Side-chain swaps in a nanobody against a phage head-tail joining protein

The target is a phage head-tail joining protein domain-containing protein from Planctomycetota.

Target sequence, possibly a single domain of the protein: MADLLEQAASWLGRMRNAHLARAVTYQRGGQSVDLSATLGSTDYQVADESGLTVQAVATDFLIAADRLVLDGIRTLPRPGDRIRLADGERVKVYEVLDLAGGGHFRPSDPYGQTLRIHTKQVDEES

Starting nanobody, numbered sequentially along the chain: EVQLVESGGGLVQAGGSLRLSCVASGITSSLYFMAWYRQPPGNERDWVATIMGGITDYADSVKGRFTVSRDNAKNTLYLQMNSLEPEDTATYYCWDYLRGIWGQGTLVTVSS

The two are predicted to dock like this:
Amino acid sequence: MADLLEQAASWLGRMRNAHLARAVTYQRGGQSVDLSATLGSTDYQVADESGLTVQAVATDFLIAADRLVLDGIRTLPRPGDRIRLADGERVKVYEVLDLAGGGHFRPSDPYGQTLRIHTKQVDEES
Amino acid sequence: EVQLVESGGGLVQAGGSLRLSCVASGITSSLYFMAWYRQPPGNERDWVATIMGGITDYADSVKGRFTVSRDNAKNTLYLQMNSLEPEDTATYYCWDYLRGIWGQGTLVTVSS
Repeated sequence: MADLLEQAASWLGRMRNAHLARAVTYQRGGQSVDLSATLGSTDYQVADESGLTVQAVATDFLIAADRLVLDGIRTLPRPGDRIRLADGERVKVYEVLDLAGGGHFRPSDPYGQTLRIHTKQVDEES
Repeated sequence: EVQLVESGGGLVQAGGSLRLSCVASGITSSLYFMAWYRQPPGNERDWVATIMGGITDYADSVKGRFTVSRDNAKNTLYLQMNSLEPEDTATYYCWDYLRGIWGQGTLVTVSS
């Protein structure tokens, strides 16, 4: 009974990831690589200029760490890198950013096979 | 419970070198996913370097001058800082990505 529920949950997770994966272009300076990414979000809190705590939401891109290769060199996300996501006839442009001192990416698993990259949309192009 | 304690900071003249240490204590698996950050006086924390498995990466402002490394037998993360500049003056923190914890910080002051 528990095995059947665990198998179903695992199967649903694999199906959701397969349907939610998006092609993106990861960019740093003049280099880029096309990646498969799953979108997510991370809530975080920042203080505004008046000292009040406000909620903010990062758009997260989950990628396979071994696919982040720029100019033939395996690398890690850096603040200021950009991710381009096609959305119909528009392209959304996201920038990798630090979550108010909480880092700009983190491993999604203990072995770092998947990276969760924190971003904010900074542009949209036609 | 895991704690991170930085040490090795101090006053150094421009062009000098320091090696910072970050010792992890308590129950921990490894220093596999770690970073160094720094907070200049009156400013926000800035990313300095990351080590994740066999991959290291550096902020442009420190690349070529700073080297991150670790010694798993001593449960210690290192930051070797060479050719120090006054702009490197900051409190330096280690960061554990997996646990989401900071160390207490160690102050580095680089004088002209």

Every structure here is computed, and every effect comes from comparing predicted interfaces rather than from measurement.

1. What does Y97W do in the binder's CDR3? Prediction: The mutant is expected to bind more weakly. Y97 rests against the target's F105 and P107, whereas tryptophan touches G103, H104 and F105. The larger ring appears to settle away from P107, and its new contacts may not repay that loss. Y97 stays.

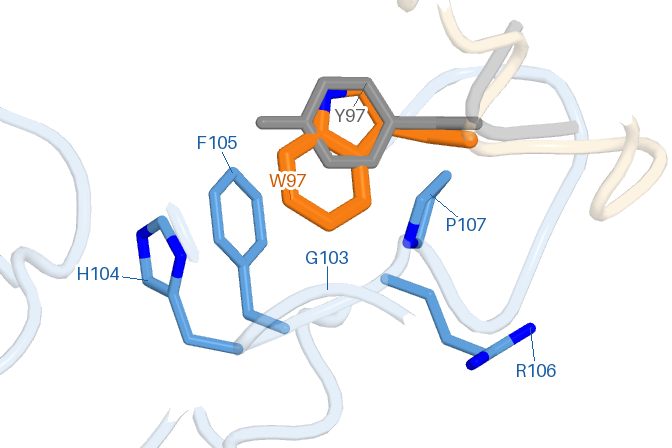
Y97W is shown with the old side chain in gray, the new one in orange, and target residues G103, H104, F105, R106 and P107 in blue. These views use one predicted model apiece and draw its polar contacts as dashes; the text counts only contacts that most of the models share.

2. How does adding a hydroxyl in CDR1, through F33Y, affect binding? Prediction: Computed affinity is lower. F33 lies against target P107, P110, Y111 and G112. Tyrosine hydrogen-bonds to the backbone of P110 and Y111 and still touches both, but leaves P107 and G112. Satisfying the hydroxyl may pull the ring out of a better nonpolar fit, and the parent keeps F33.

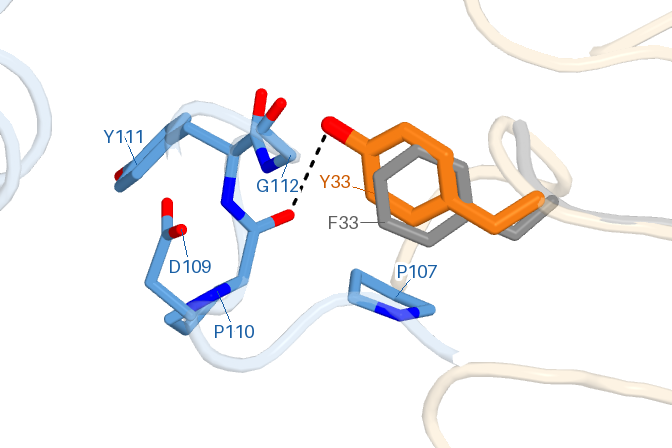
F33Y is shown beside target P107, D109, P110, Y111 and G112.

3. What follows from W95I in CDR3? Prediction: The swap is expected to be harmless. W95 only grazes target G102, so little is lost when isoleucine makes no lasting contact. Elsewhere, binder F33 picks up target F105 and L115, and binder W102 reaches target G102, without a net benefit. The swap is not kept.

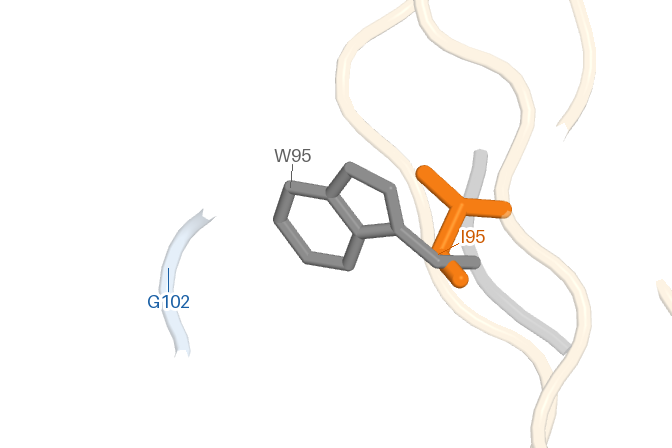
W95I is shown near target G102.

4. What happens when G54D puts a charge into CDR2? Prediction: Modelled binding improves. Neither glycine nor aspartate holds a steady contact with the target. Binder F33 gains target F105 and L115, while framework D60 loses its salt bridge to target R78. The same F33 gains brought no benefit in mutant 3, so the contacts do not explain this result. The G54D mutant becomes the parent.

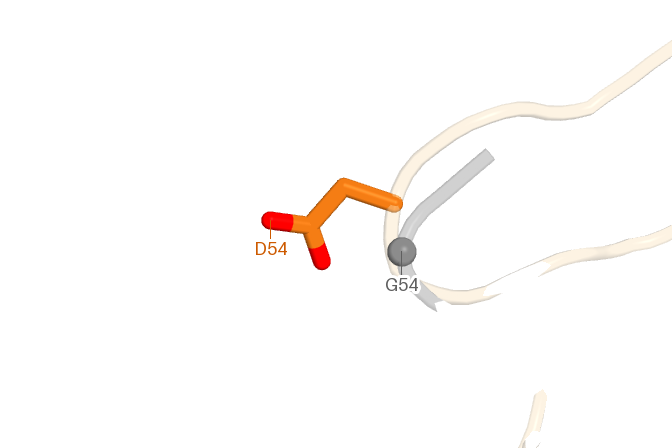
G54D is shown with no target residue near enough to be drawn.

5. How does the CDR2 swap M52V fare? Prediction: This mutant is expected to bind worse. Both side chains touch target L76, so no lost partner accounts for the difference. Valine is short and branches next to the backbone, and it may cover the leucine less well than the long, flexible methionine. M52 remains.

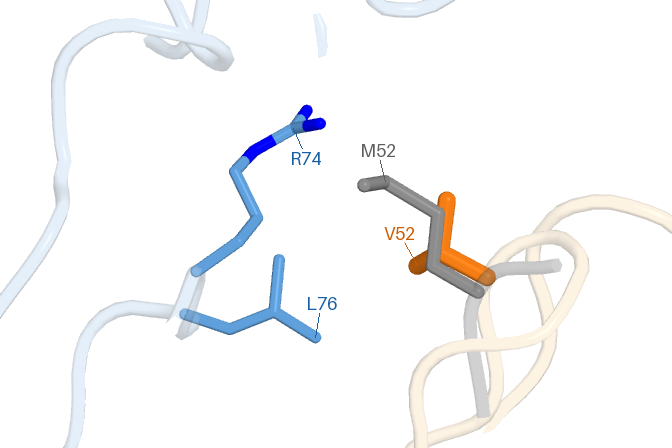
M52V is shown with target R74 and L76.

6. What is the combined effect of F33Y/I55V/D57Y/Y97K, spread over all three CDRs? Prediction: Computed affinity is far lower. The mutant cannot be placed reliably on the target, so its contacts are unknown. In the parent, F33 and Y97 share target F105 and P107, I55 lies against target R74 and L76, and D57 pairs with target R78. The swaps remove that pairing charge, shorten I55, put a lysine at a nonpolar contact and repeat the unfavorable F33Y. Any of these could contribute, and none is kept.

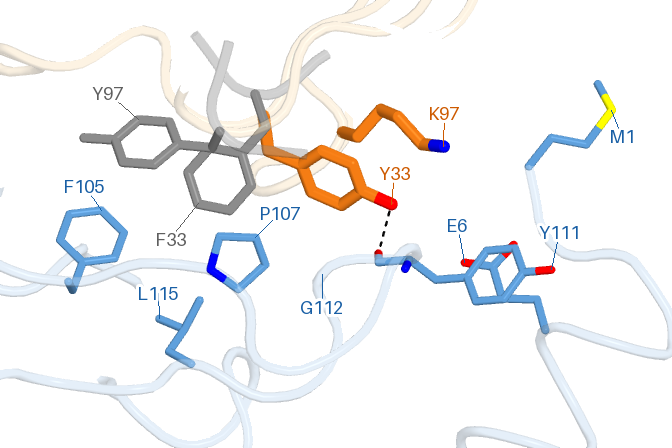
F33Y and Y97K are shown with target residues including F105, P107, Y111, G112 and L115.

7. What does a small polar side chain do in CDR2, as in I55S? Prediction: The mutant is expected to bind much more weakly. I55 leans on target R74 and L76, and serine keeps hold of neither. Other contacts shift too: binder F33 trades target F105 and L115 for Y111, binder M52 reaches target F105, and binder Y37 leaves target G103 and hydrogen-bonds to H104. A sizeable hydrophobic residue at 55 probably helps seat the loop. I55 stays.

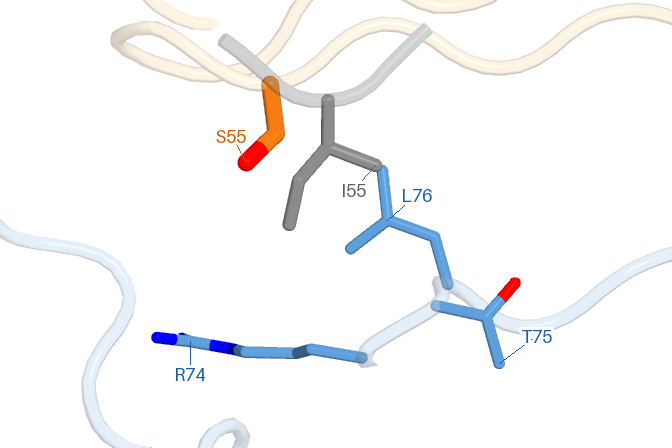
I55S is shown alongside target R74, T75 and L76.

8. How does exchanging an acid for an amide in CDR2, D57Q, change binding? Prediction: The mutant is expected to bind more tightly. D57 forms a salt bridge with target R78. Glutamine gives that up but still touches R78, lies against L76, and hydrogen-bonds to T75 and the L76 backbone. Target R78 now bonds to the backbone of binder Y58, regains its salt bridge with binder D60 and is no longer close to the like charge of binder K63. This wider network plausibly outweighs the original ion pair. D57Q joins G54D in the parent.

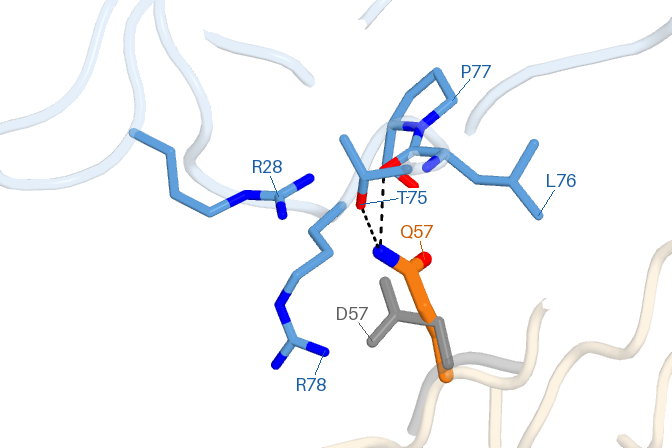
D57Q is shown with target R28, T75, L76, P77 and R78.

9. What comes of making a CDR3 aromatic residue aliphatic with Y97L? Prediction: The swap is expected to impair binding. Leucine touches target F105 and P107 just as tyrosine does, so the partners alone give no explanation. A flat ring may simply offer more surface to phenylalanine and proline. The parent retains Y97.

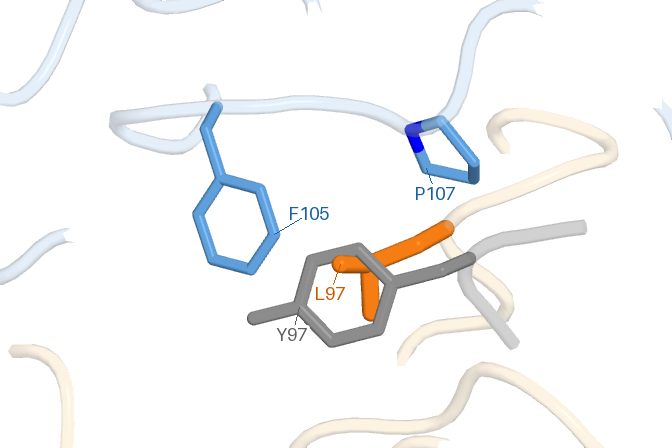
Y97L is shown next to target F105 and P107.

10. How does F33L/Y58W/Y97E/L98F compare with the parent? Prediction: Modelled binding is far worse. Binder positions 33 and 97 both keep target P107 but lose F105, and 33 also loses L115. In CDR2, W58 preserves the backbone hydrogen bond to target R78. In CDR3, F98 extends from target P107 to D109 and P110. Binder T50 gains target F105, while binder E44 leaves target A100. Removing two rings from a hydrophobic patch and adding a carboxylate beside it is a likely cost, though no single swap can be blamed. All four are dropped.

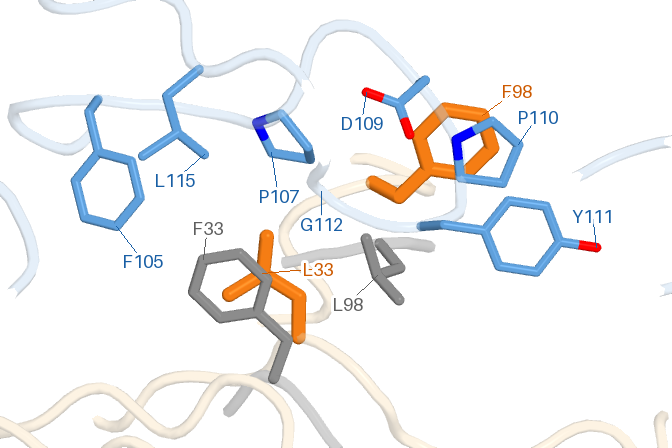
L98F and F33L are shown with target residues including F105, P107, D109, P110 and L115.

11. What happens when Q57N shortens the CDR2 amide by one carbon? Prediction: Computed affinity is much lower. Asparagine retains glutamine's contacts with target T75, L76 and R78 and even adds a hydrogen bond to R78, while binder I55 gains T75. However, binder K63 again sits near the positive R78. That repulsion, or strain from the shorter reach, may contribute, but the contacts do not account for so large a drop. Q57 stays.

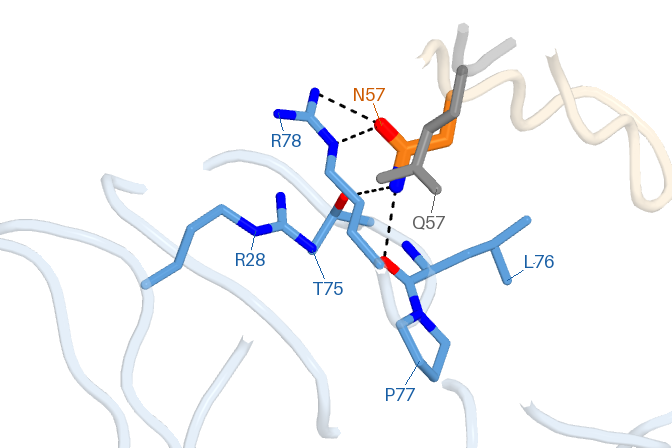
Q57N is shown among target R28, T75, L76, P77 and R78.

12. What is the effect of removing a CDR2 hydroxyl with Y58F? Prediction: Modelled affinity is essentially unchanged. Both residues hydrogen-bond to target R78 through their backbone, which presumably leaves the hydroxyl with no role at the interface. The parent keeps Y58.

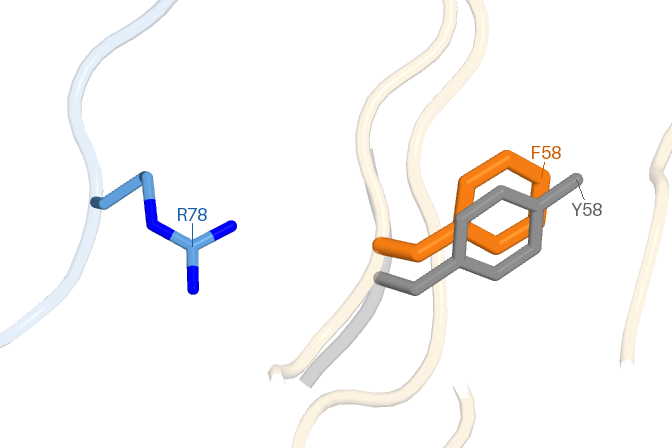
Y58F is shown with target R78.

13. How does I55T, which keeps a branched side chain in CDR2, fare? Prediction: The swap is expected to be very harmful. No trustworthy arrangement of the complex emerges, so threonine's contacts cannot be described. Together with I55S, this suggests that the surface formed by target L76 and R74 calls for nonpolar bulk, which branching alone does not supply. I55 is retained.

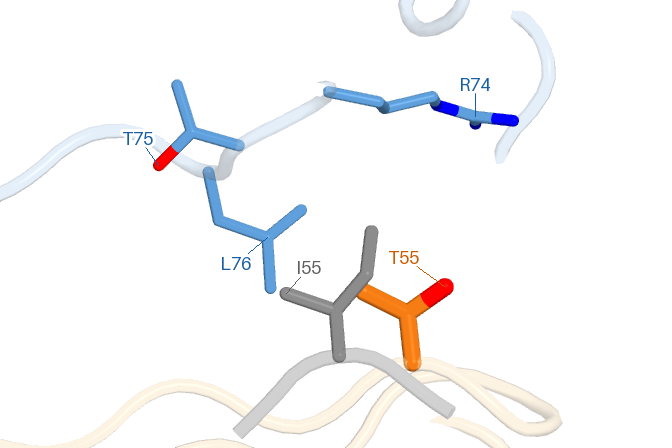
I55T is shown near target R74, T75 and L76.

14. What do the swaps Y32G/M52F/I55L/Y97L do together? Prediction: The mutant is expected to bind better. Where M52 touches only target L76, phenylalanine spans L76, F105, P107, G112 and L115. Binder F33 moves from target F105 and L115 to Y111 and G112, binder L98 gains target P110, and binder E44 loses target A100. L55 and L97 keep their predecessors' partners, and CDR1 position 32 has no steady contact before or after. The broad reach of F52 is an attractive explanation, especially as Y97L alone was unfavorable, but it is not isolated here. All four swaps enter the parent.

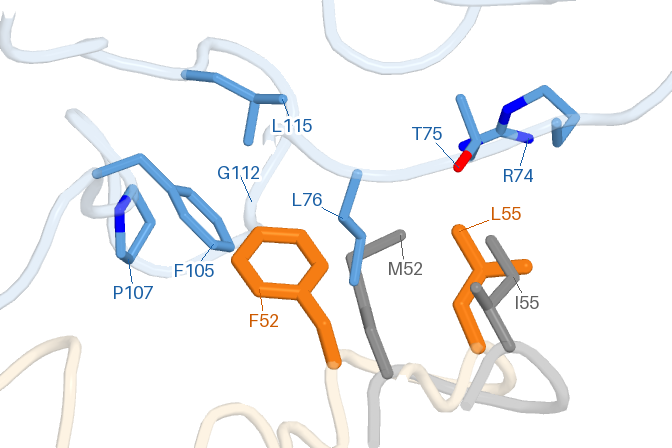
M52F and I55L are shown with target residues including R74, L76, F105, P107, G112 and L115.

15. What results from F33Y/L55G/Q57A/L97F? Prediction: Modelled binding is far weaker. The complex is too uncertain for new contacts to be read. Glycine removes the side chain that meets target R74 and L76, and alanine cannot make glutamine's hydrogen bonds to T75 and L76. F33Y was already unfavorable alone, while L97F puts a ring at the position facing target F105 and P107. Stripping CDR2 is a plausible cause, though the effects cannot be separated. The parent is unchanged.

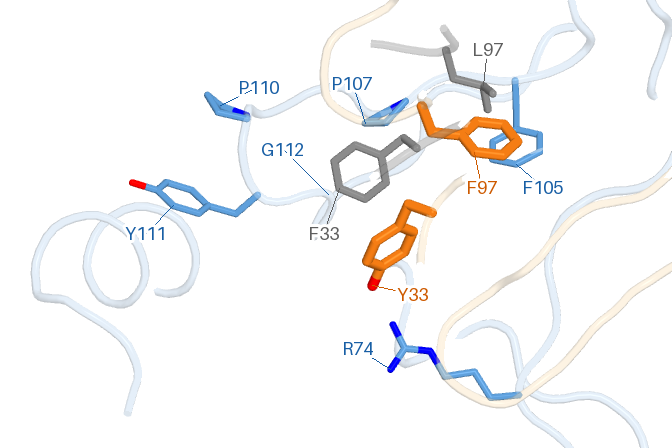
F33Y and L97F are shown with target R74, F105, P107, P110, Y111 and G112.

16. How does enlarging the CDR2 ring through F52W affect binding? Prediction: The mutant is expected to bind about as well as the parent. Tryptophan keeps all of phenylalanine's partners and adds target R106, but binder L97 loses target P107. The site seems to have room for the larger ring, with gain and loss perhaps cancelling. F52 stays.

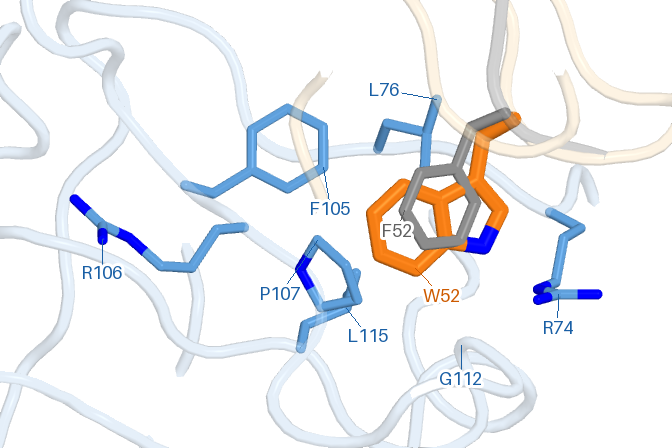
F52W is shown with target residues including L76, F105, R106, P107, G112 and L115.

17. What happens with G32L/L55I/Q57D/L97Y, which restores three starting residues? Prediction: Computed affinity is lower. L32 makes no steady contact, and positions 55 and 97 keep their partners. D57 recovers the salt bridge to target R78 but lacks glutamine's hydrogen bonds to T75 and L76. Binder Y58 loses its backbone bond to R78, binder K63 is again near that arginine, and binder F33 leaves target P107. This largely reverses mutant 8, making Q57D a reasonable suspect, although the other swaps may share the cost. None is carried forward.

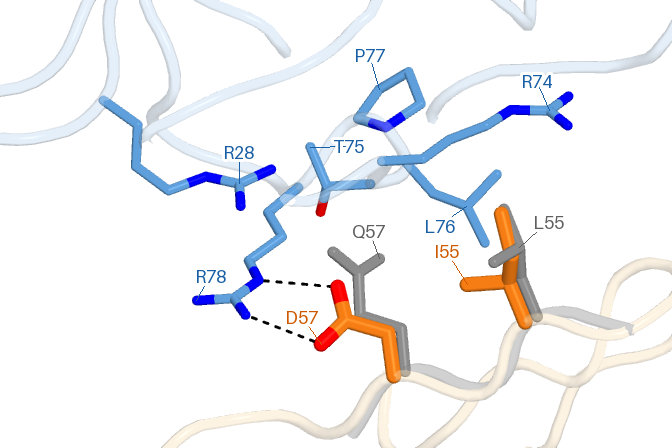
Q57D and L55I are shown with target R28, R74, T75, L76, P77 and R78.

18. What does L97V do in CDR3? Prediction: The swap is expected to impair binding greatly. Leucine touches target F105 and P107, whereas valine touches R106 and P107, and binder W95 gains target G103. The shorter side chain apparently cannot reach F105, and the new contacts seem a poor substitute. L97 is kept.

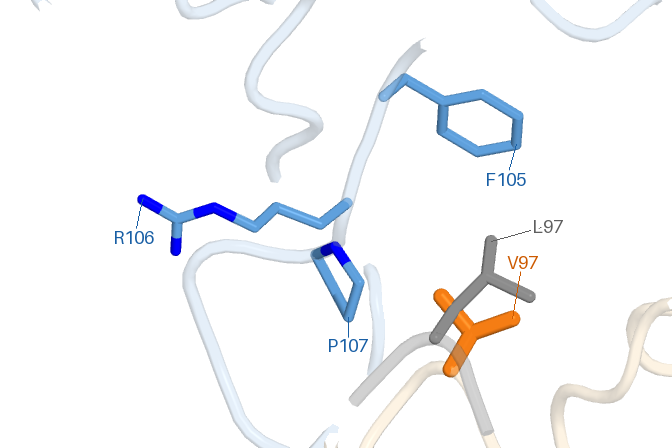
L97V is shown beside target F105, R106 and P107.

The best design overall is mutant 14, which carries Y32G/M52F/G54D/I55L/D57Q/Y97L relative to the start. It is predicted to bind far more tightly than the starting nanobody, and its interface is modelled with confidence.

Final sequence: EVQLVESGGGLVQAGGSLRLSCVASGITSSLGFMAWYRQPPGNERDWVATIFGDLTQYADSVKGRFTVSRDNAKNTLYLQMNSLEPEDTATYYCWDLLRGIWGQGTLVTVSS

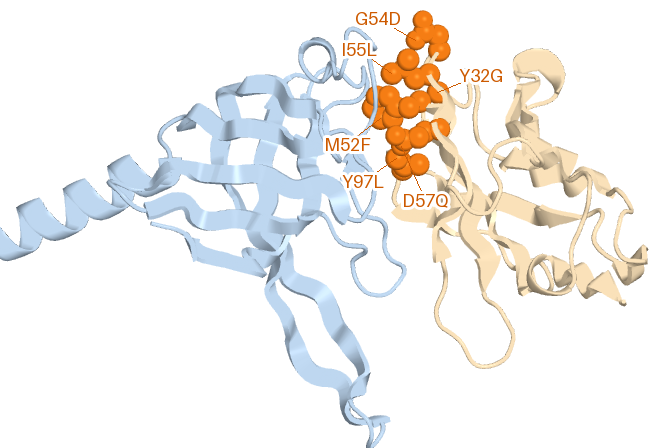
The whole final complex is shown with the target in pale blue, the binder in pale orange and the side chains that differ from the start as orange spheres.

The predictions favor a binder that covers the target's hydrophobic L76, F105, P107 and L115. At binder position 52, phenylalanine or tryptophan spans this patch. Phenylalanine suits position 33, against target P107 and P110 to G112, and isoleucine or leucine suits 55, against target R74 and L76. Position 97 does best with a side chain that can reach both F105 and P107: tyrosine beats leucine as a single swap, although leucine serves in the final combination. Binder L98 and framework W47 and W102 complete the packing.

On the polar side, the predictions favor glutamine at 57, bonded to target T75 and the L76 backbone, with target R78 held by binder D60 and the backbone of binder residue 58. Aspartate is favored over glycine at 54 for reasons the contacts leave open, and positions 58 and 95 tolerate phenylalanine and isoleucine, respectively. The choices to avoid are small polar residues at 55, valine at 52 or 97, tryptophan at 97, tyrosine at 33, and the shorter asparagine or aspartate at 57. Charged residues at 97 also look risky, though they appear only alongside other swaps.